Researcher: The target is a DUF3224 domain-containing protein from Dyadobacter: MNLTASAVFHITDGYEESFSKIENGQKLTTGKFFIFYEGELSGESVVMELKNYLNDKKATVYGLERFTGEVAGKNGSFVLEHSGSFENGVITSTRKVVAGSGTNELAGIRGEAVFKSGESKEFHLTLNYSFIE

The starting antibody Fv is: VH: QVQLVQSGAEVKKPGSSVKVSCKASGYSINALNLSWVRQAPGQGLEWIGGINLFRKRLNYNAKFQGRVTITVDKSTTTAYMELSSLRSEDTAVYFCARIYFLLLGIMEIVWGQGTTVTVSS VL: DIQMTQSPSSLSASVGDRVTITCKASQSVNNGSAWYQQKPGKAPKFLIYAASNRPSGVPDRFSGSGSGTDFTLTISSLQPEDFATYFCQQLRSPPWTFGQGTKLEIK

Structure prediction before any mutation:
Amino acid sequence: MNLTASAVFHITDGYEESFSKIENGQKLTTGKFFIFYEGELSGESVVMELKNYLNDKKATVYGLERFTGEVAGKNGSFVLEHSGSFENGVITSTRKVVAGSGTNELAGIRGEAVFKSGESKEFHLTLNYSFIE
Amino acid sequence: QVQLVQSGAEVKKPGSSVKVSCKASGYSINALNLSWVRQAPGQGLEWIGGINLFRKRLNYNAKFQGRVTITVDKSTTTAYMELSSLRSEDTAVYFCARIYFLLLGIMEIVWGQGTTVTVSS
Amino acid sequence: DIQMTQSPSSLSASVGDRVTITCKASQSVNNGSAWYQQKPGKAPKFLIYAASNRPSGVPDRFSGSGSGTDFTLTISSLQPEDFATYFCQQLRSPPWTFGQGTKLEIK
């Protein structure tokens, strides 16, 4: 049986820089972002992302995010592995809990979140999770 | 909808202080990233200082350090900038500006309407 | 502190002209530059961030370029509403300094 935890998140600080660009406008970027979660996930995180822009309307995204805080009242931290894409203003992202990354009351956490976003300035996330043991 | 609404114009004497408010509406106050910027008549924009509330980051332009205090009242979602020991050269329009970071490195900035502060004897 | 130096300080142009404004940083800010448009009596309007990105609602005729220390704002075909003062700003490290401004006037 999987549990769910829903939250709104905000990007509280960050940057993104190109580290490789070619003539046709394709580029690779790295970014670092700081996130604040409100709701059943309550806490903060930092994420490092790599993006492969095929053009200004299409990109793939990869990253690692460490969350620290509470999930449904349980304290701890864990890592999410990001895999996603951007196409025509819509972001789709799968965020999987990295096995073995949970600490404290979140030890043994497993799960994932799928995120889809448009033009909203408010981002909603639902984590589907369980505990081994 | 995100909006910043500032307090009204002020006329002050040299040596006094002024406290300008900036009410932020919209999303979580805990994610507030806000700067104060001024513009003297006929002059350019001058960054005074800023606060990133969640990151617990408060920075002042060294030109104003010692005279400026930036605070936030979370219960009223209002930021304040207080400038003390006013001089005639502090006559300016004072703006607040809120920075939003969106996905994919997108950034947006919303500005308040400005508050005119006049310092004269 | 990082200084931002704009040029020219003022510029006269006609509707339909292509206009270029430059900004030099005293040290590298990577792609951490922004541009603003300001009309008299109004708050600045955000035009460009991260050297070349347009926020929502900014017309395509505005473009930004550059990295490191040299940055450019280009307006490809001036419209009557584009006559204003333009500012660059660096967002790499505090204090978040502005350029001194470029006044764009109708010729």

How does it sit?

Modeller: All structures and binding changes here are computed from predicted interfaces, not measured. Numbering runs sequentially along each chain. The antibody lies mainly against target strands. Heavy-chain CDR-H1 and CDR-H2 cover target H10, T12, D13 and F36, while heavy-chain L103 and L104 in CDR-H3 meet a hydrophobic patch around target I91. Light-chain CDR-L1 reaches target E16 and E17. This is our first template, the design to beat.

Researcher: Heavy-chain S28 touches target H10 and hydrogen-bonds to E38; heavy-chain L103 contacts target I91, F115 and F123. Does S28G with L103V reduce affinity?

Modeller: No, predicted affinity stays about level. Glycine loses the hydrogen bond, and valine keeps target I91 and F123 but misses F115. New hydrogen bonds elsewhere may compensate.

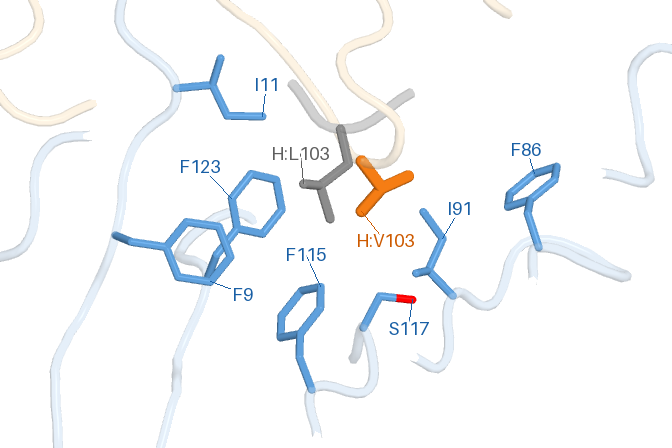
Heavy-chain L103V near target I91, F115 and F123, with the old side chain gray, the new orange and target residues blue. Only one of the repeated predictions is pictured each time, with dashes for its possible hydrogen bonds; a bond that most other predictions lack is treated as absent in the text.

Researcher: Heavy-chain L102 rests against target K121. Would ordering L102N give me a better binder?

Modeller: No, a roughly equivalent one is predicted. Asparagine only grazes target I11 and F123, suggesting the leucine contact contributes little.

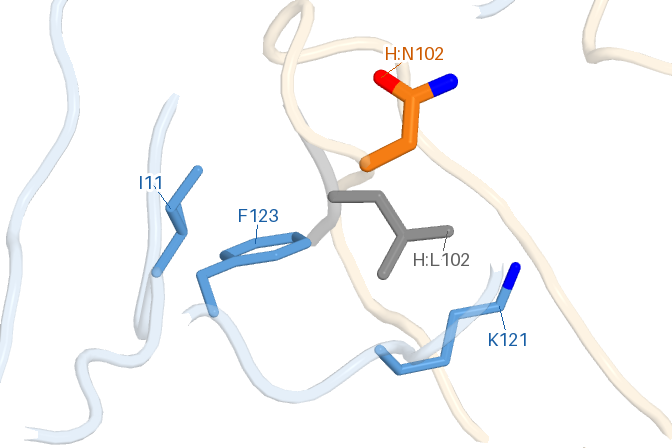
Heavy-chain L102N beside target I11, K121 and F123.

Researcher: Light-chain N31 touches target E17 and hydrogen-bonds to the E16 backbone. True or false: with N31E, binding falls below the template's.

Modeller: False; predicted binding is far better, and this becomes the template. Glutamate hydrogen-bonds to target S18, backbone included, and forms a salt bridge with target K21. Its added reach and negative charge probably suit that lysine.

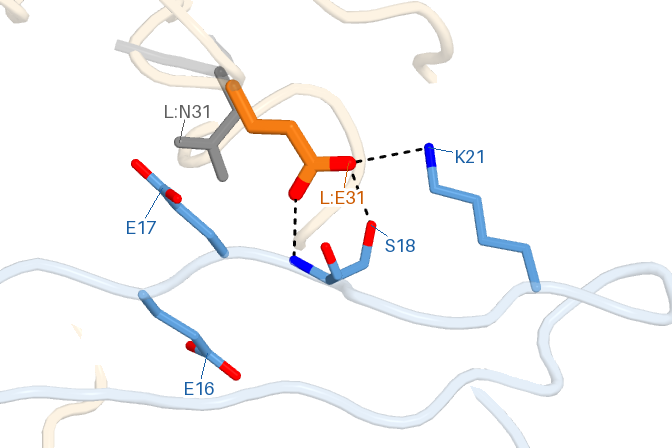
Light-chain N31E beside target E16, E17, S18 and K21.

Researcher: Heavy-chain S28 in CDR-H1 now contacts just target H10. Classify binding after S28N as increased, decreased or unchanged.

Modeller: Essentially unchanged in the prediction. Asparagine keeps target H10 and hydrogen-bonds to E38, perhaps merely replacing bonds to water.

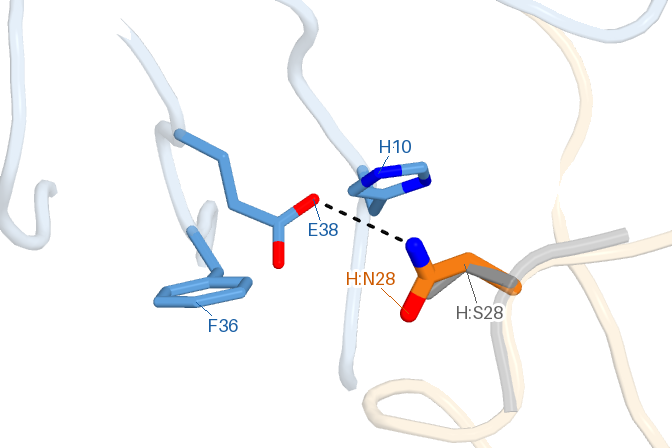
Heavy-chain S28N near target H10, F36 and E38.

Researcher: Heavy-chain R55 in CDR-H2 lies against target T12, D13 and F34; light-chain A50 in CDR-L2 grazes target E16. Briefly: R55K plus A50K, and binding?

Modeller: Predicted to impair it greatly. Both lysines merely brush those neighbours. Losing arginine's broad guanidinium group may hurt, though either mutation could be responsible.

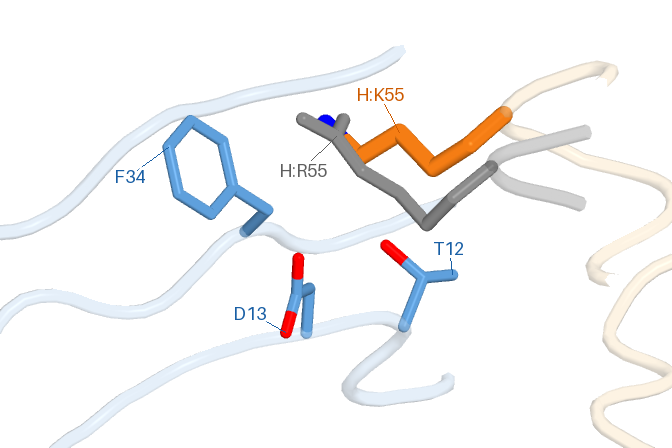
Heavy-chain R55K beside target T12, D13 and F34.

Researcher: Heavy-chain S28 touches target H10, and heavy-chain F101 in CDR-H3 covers target I11, D13, G14 and F33. Does S28L with F101Y reduce affinity?

Modeller: Yes, predicted affinity drops. Leucine retains target H10. Tyrosine gains target T12 and a hydrogen bond to D13 but loses F33. Heavy-chain L103 and L104 also shed contacts, so the loop may sit less snugly.

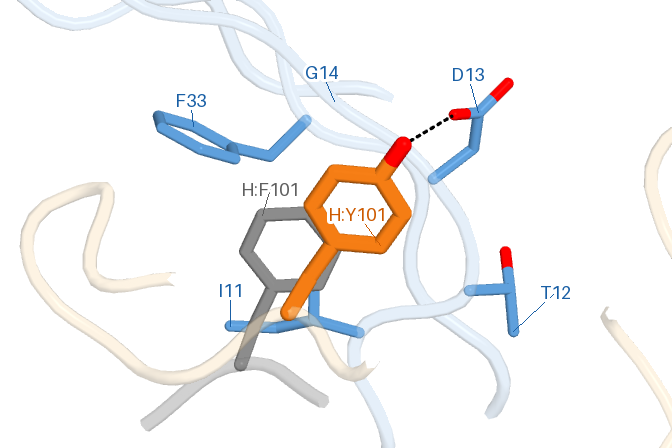
Heavy-chain F101Y among target I11, T12, D13, G14 and F33.

Researcher: Would ordering heavy-chain S28H, again replacing the serine against target H10, give me a better binder?

Modeller: No, an equivalent one is expected. Histidine touches target H10, F36 and E38, hydrogen-bonding to the last. Extra contacts here apparently add little.

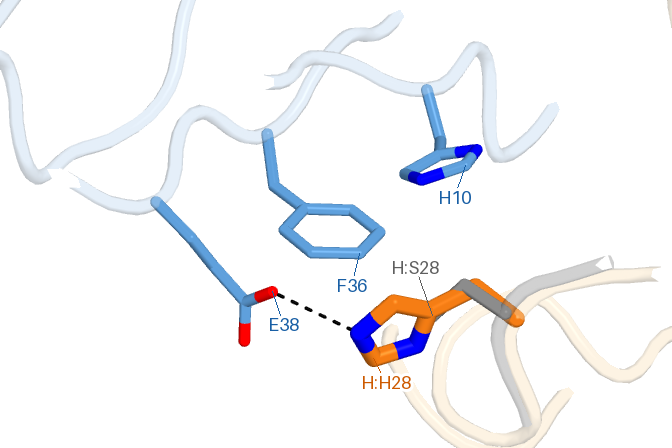
Heavy-chain S28H near target H10, F36 and E38.

Researcher: Heavy-chain F54 in CDR-H2 contacts target T12, F36 and E44; heavy-chain F101 still covers target I11, D13, G14 and F33. True or false: F54A with F101Y binds less well than the template.

Modeller: False; it is predicted to bind better, and both mutations carry forward. Alanine keeps target T12 and F36, while tyrosine covers target I11, T12 and D13. Heavy-chain R55 gains a salt bridge to target D13, and heavy-chain Y27 a hydrogen bond to target H10. Removing a bulky ring may let the loops settle, but neither mutation is isolated, and F101Y also appeared in a losing pair.

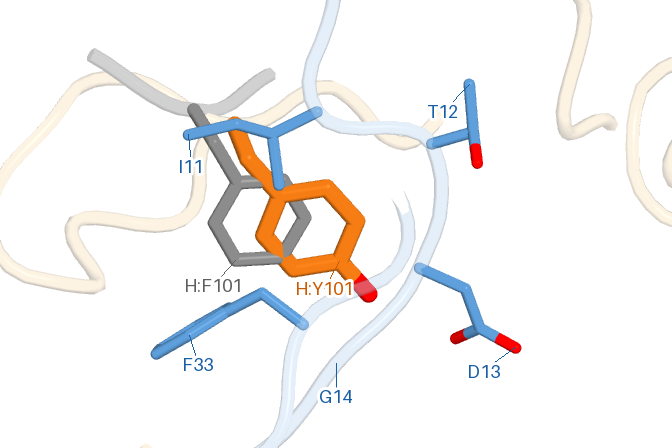
Heavy-chain F101Y beside target I11, T12, D13, G14 and F33.

Researcher: Heavy-chain N33 in CDR-H1 skims target T12 and D13; heavy-chain Y100 in CDR-H3 leans on target K121. Is binding increased, decreased or unchanged by N33G with Y100N?

Modeller: Decreased, as modelled. Neither replacement holds a stable contact, and heavy-chain V2 and Y27 also lose target K121. The removed ring may have organised the packing around that lysine, or glycine may loosen CDR-H1.

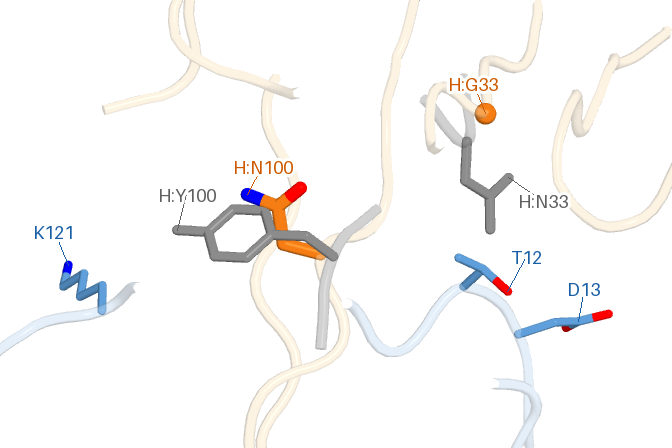
Heavy-chain Y100N and N33G with target T12, D13 and K121.

Researcher: Heavy-chain S28 now grazes target H10 and E38; heavy-chain R55 contacts target F34 and pairs with D13. Briefly: S28A plus R55H, and binding?

Modeller: Predicted to impair it severely. Alanine remains peripheral. Histidine keeps target F34 and hydrogen-bonds to T12, but the salt bridge disappears. Shorter and mostly neutral, it probably suits target D13 poorly, though this trial cannot separate the mutations.

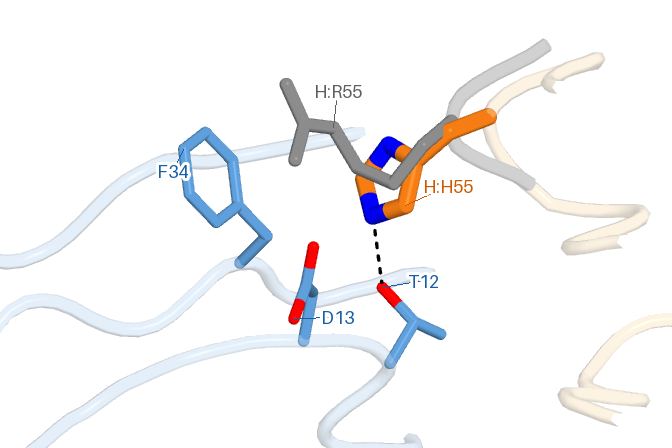
Heavy-chain R55H beside target T12, D13 and F34.

Researcher: Heavy-chain Y101 covers target I11, T12 and D13, and heavy-chain L102 touches target K121. Does Y101D with L102G reduce affinity?

Modeller: Yes, computed affinity falls sharply. Aspartate retains only target I11, and glycine scarcely reaches target I11 and F123. Lost packing, repulsion from target D13 and a floppier loop could all contribute.

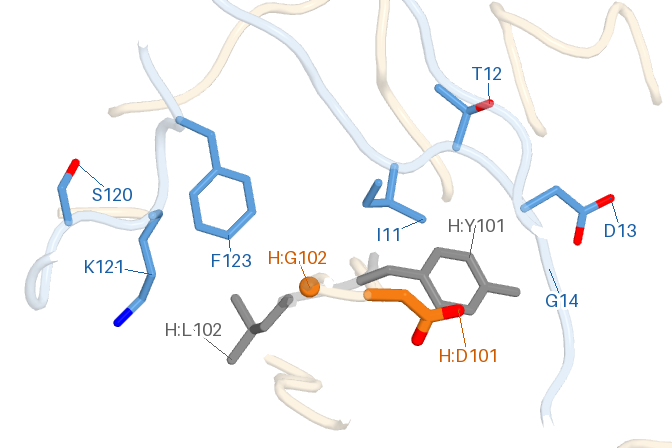
Heavy-chain Y101D and L102G near target I11, T12, D13, K121 and F123.

Researcher: Heavy-chain N33 skims target T12 and D13, while heavy-chain L103 nestles against target I91, F115 and F123. Would ordering N33S with L103G give me a better binder?

Modeller: No, a worse one is predicted. Serine makes no lasting contact, and glycine only brushes target I11. Uncovering the hydrophobic patch is a plausible cause, although serine may share the blame.

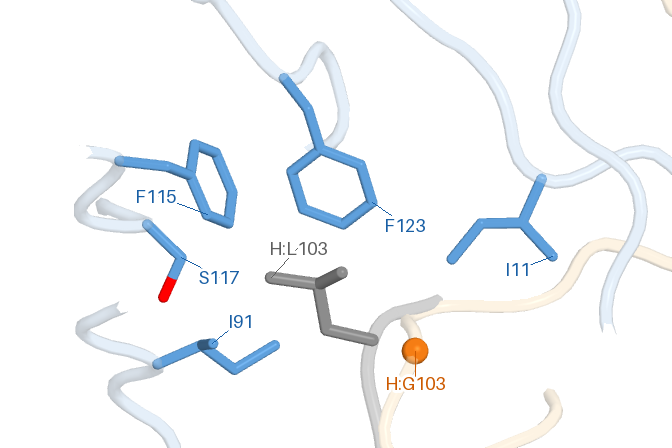
Heavy-chain L103G near target I11, I91, F115 and F123.

Researcher: Heavy-chain A31 in CDR-H1 touches target H10; light-chain G32 in CDR-L1 has no stable contact. True or false: A31V with G32R binds less well than the template.

Modeller: False; modelled binding improves, and both join the template. Valine spans target H10, T12 and F36. Arginine lies against target Y15 and forms a salt bridge with E17. Either added packing or charge pairing could explain the gain, which comes despite heavy-chain R55 losing its salt bridge.

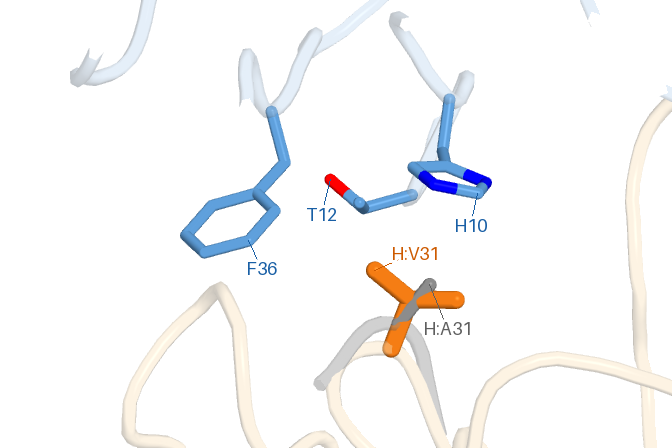
Heavy-chain A31V beside target H10, T12 and F36.

Researcher: Heavy-chain Y27 in CDR-H1 touches and hydrogen-bonds to target H10; heavy-chain R55 still contacts target D13 and F34. Classify the effect of Y27N with R55E on binding.

Modeller: Decreased, by prediction. Asparagine leaves target H10 and just grazes E122. Glutamate keeps target F34 and hydrogen-bonds to T12, but may be repelled by D13. Either change could matter.

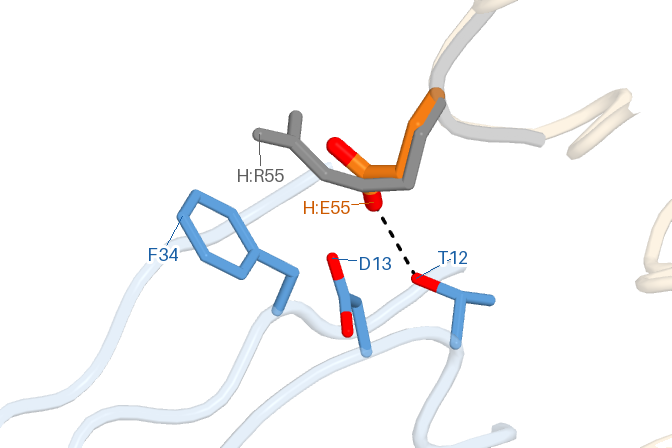
Heavy-chain R55E beside target T12, D13 and F34.

Researcher: Light-chain S33 in CDR-L1 makes no consistent target contact. Briefly: S33L and binding?

Modeller: No appreciable effect is predicted, so the template stays. Leucine also fails to engage the target, which probably explains it.

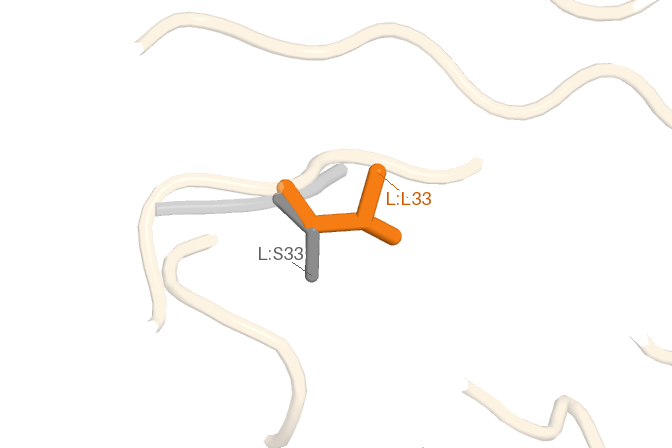
Light-chain S33L, with no target residue near enough to draw.

Researcher: Which design is best overall?

Modeller: The one carrying heavy-chain A31V, F54A and F101Y with light-chain N31E and G32R. It is predicted to bind far better than the start, through a confidently modelled interface: VH: QVQLVQSGAEVKKPGSSVKVSCKASGYSINVLNLSWVRQAPGQGLEWIGGINLARKRLNYNAKFQGRVTITVDKSTTTAYMELSSLRSEDTAVYFCARIYYLLLGIMEIVWGQGTTVTVSS VL: DIQMTQSPSSLSASVGDRVTITCKASQSVNERSAWYQQKPGKAPKFLIYAASNRPSGVPDRFSGSGSGTDFTLTISSLQPEDFATYFCQQLRSPPWTFGQGTKLEIK

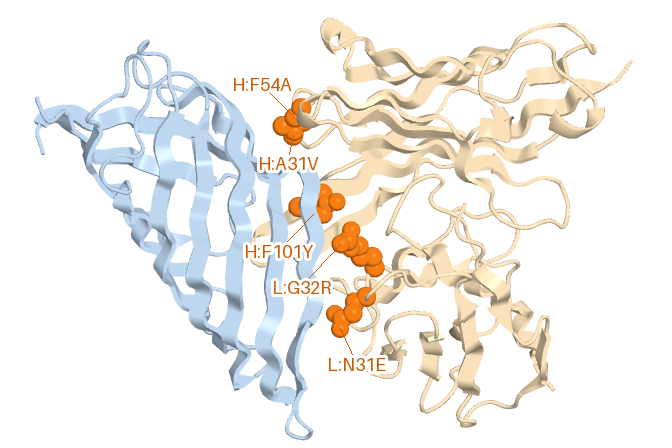
The final complex, with the target pale blue, the binder pale orange and mutated side chains as orange spheres.

Researcher: What does this target want from a binder?

Modeller: The predictions most clearly favor glutamate at light-chain 31, facing target S18 and K21. Paired mutations also support arginine at light-chain 32 against target Y15 and E17, and compact hydrophobic residues at heavy-chain 31 and 54 over target T12 and F36.

They favor keeping aromatic rings at heavy-chain 27, 100 and 101, hydrophobic side chains at heavy-chain 103 and 104 around target I91, and arginine at heavy-chain 55 beside target D13 and F34. Heavy-chain 28 and 102 and light-chain 33 tolerate some change. On the evidence of paired mutations, avoid replacing heavy-chain R55, placing acids near target D13, or cutting heavy-chain L103 back to glycine.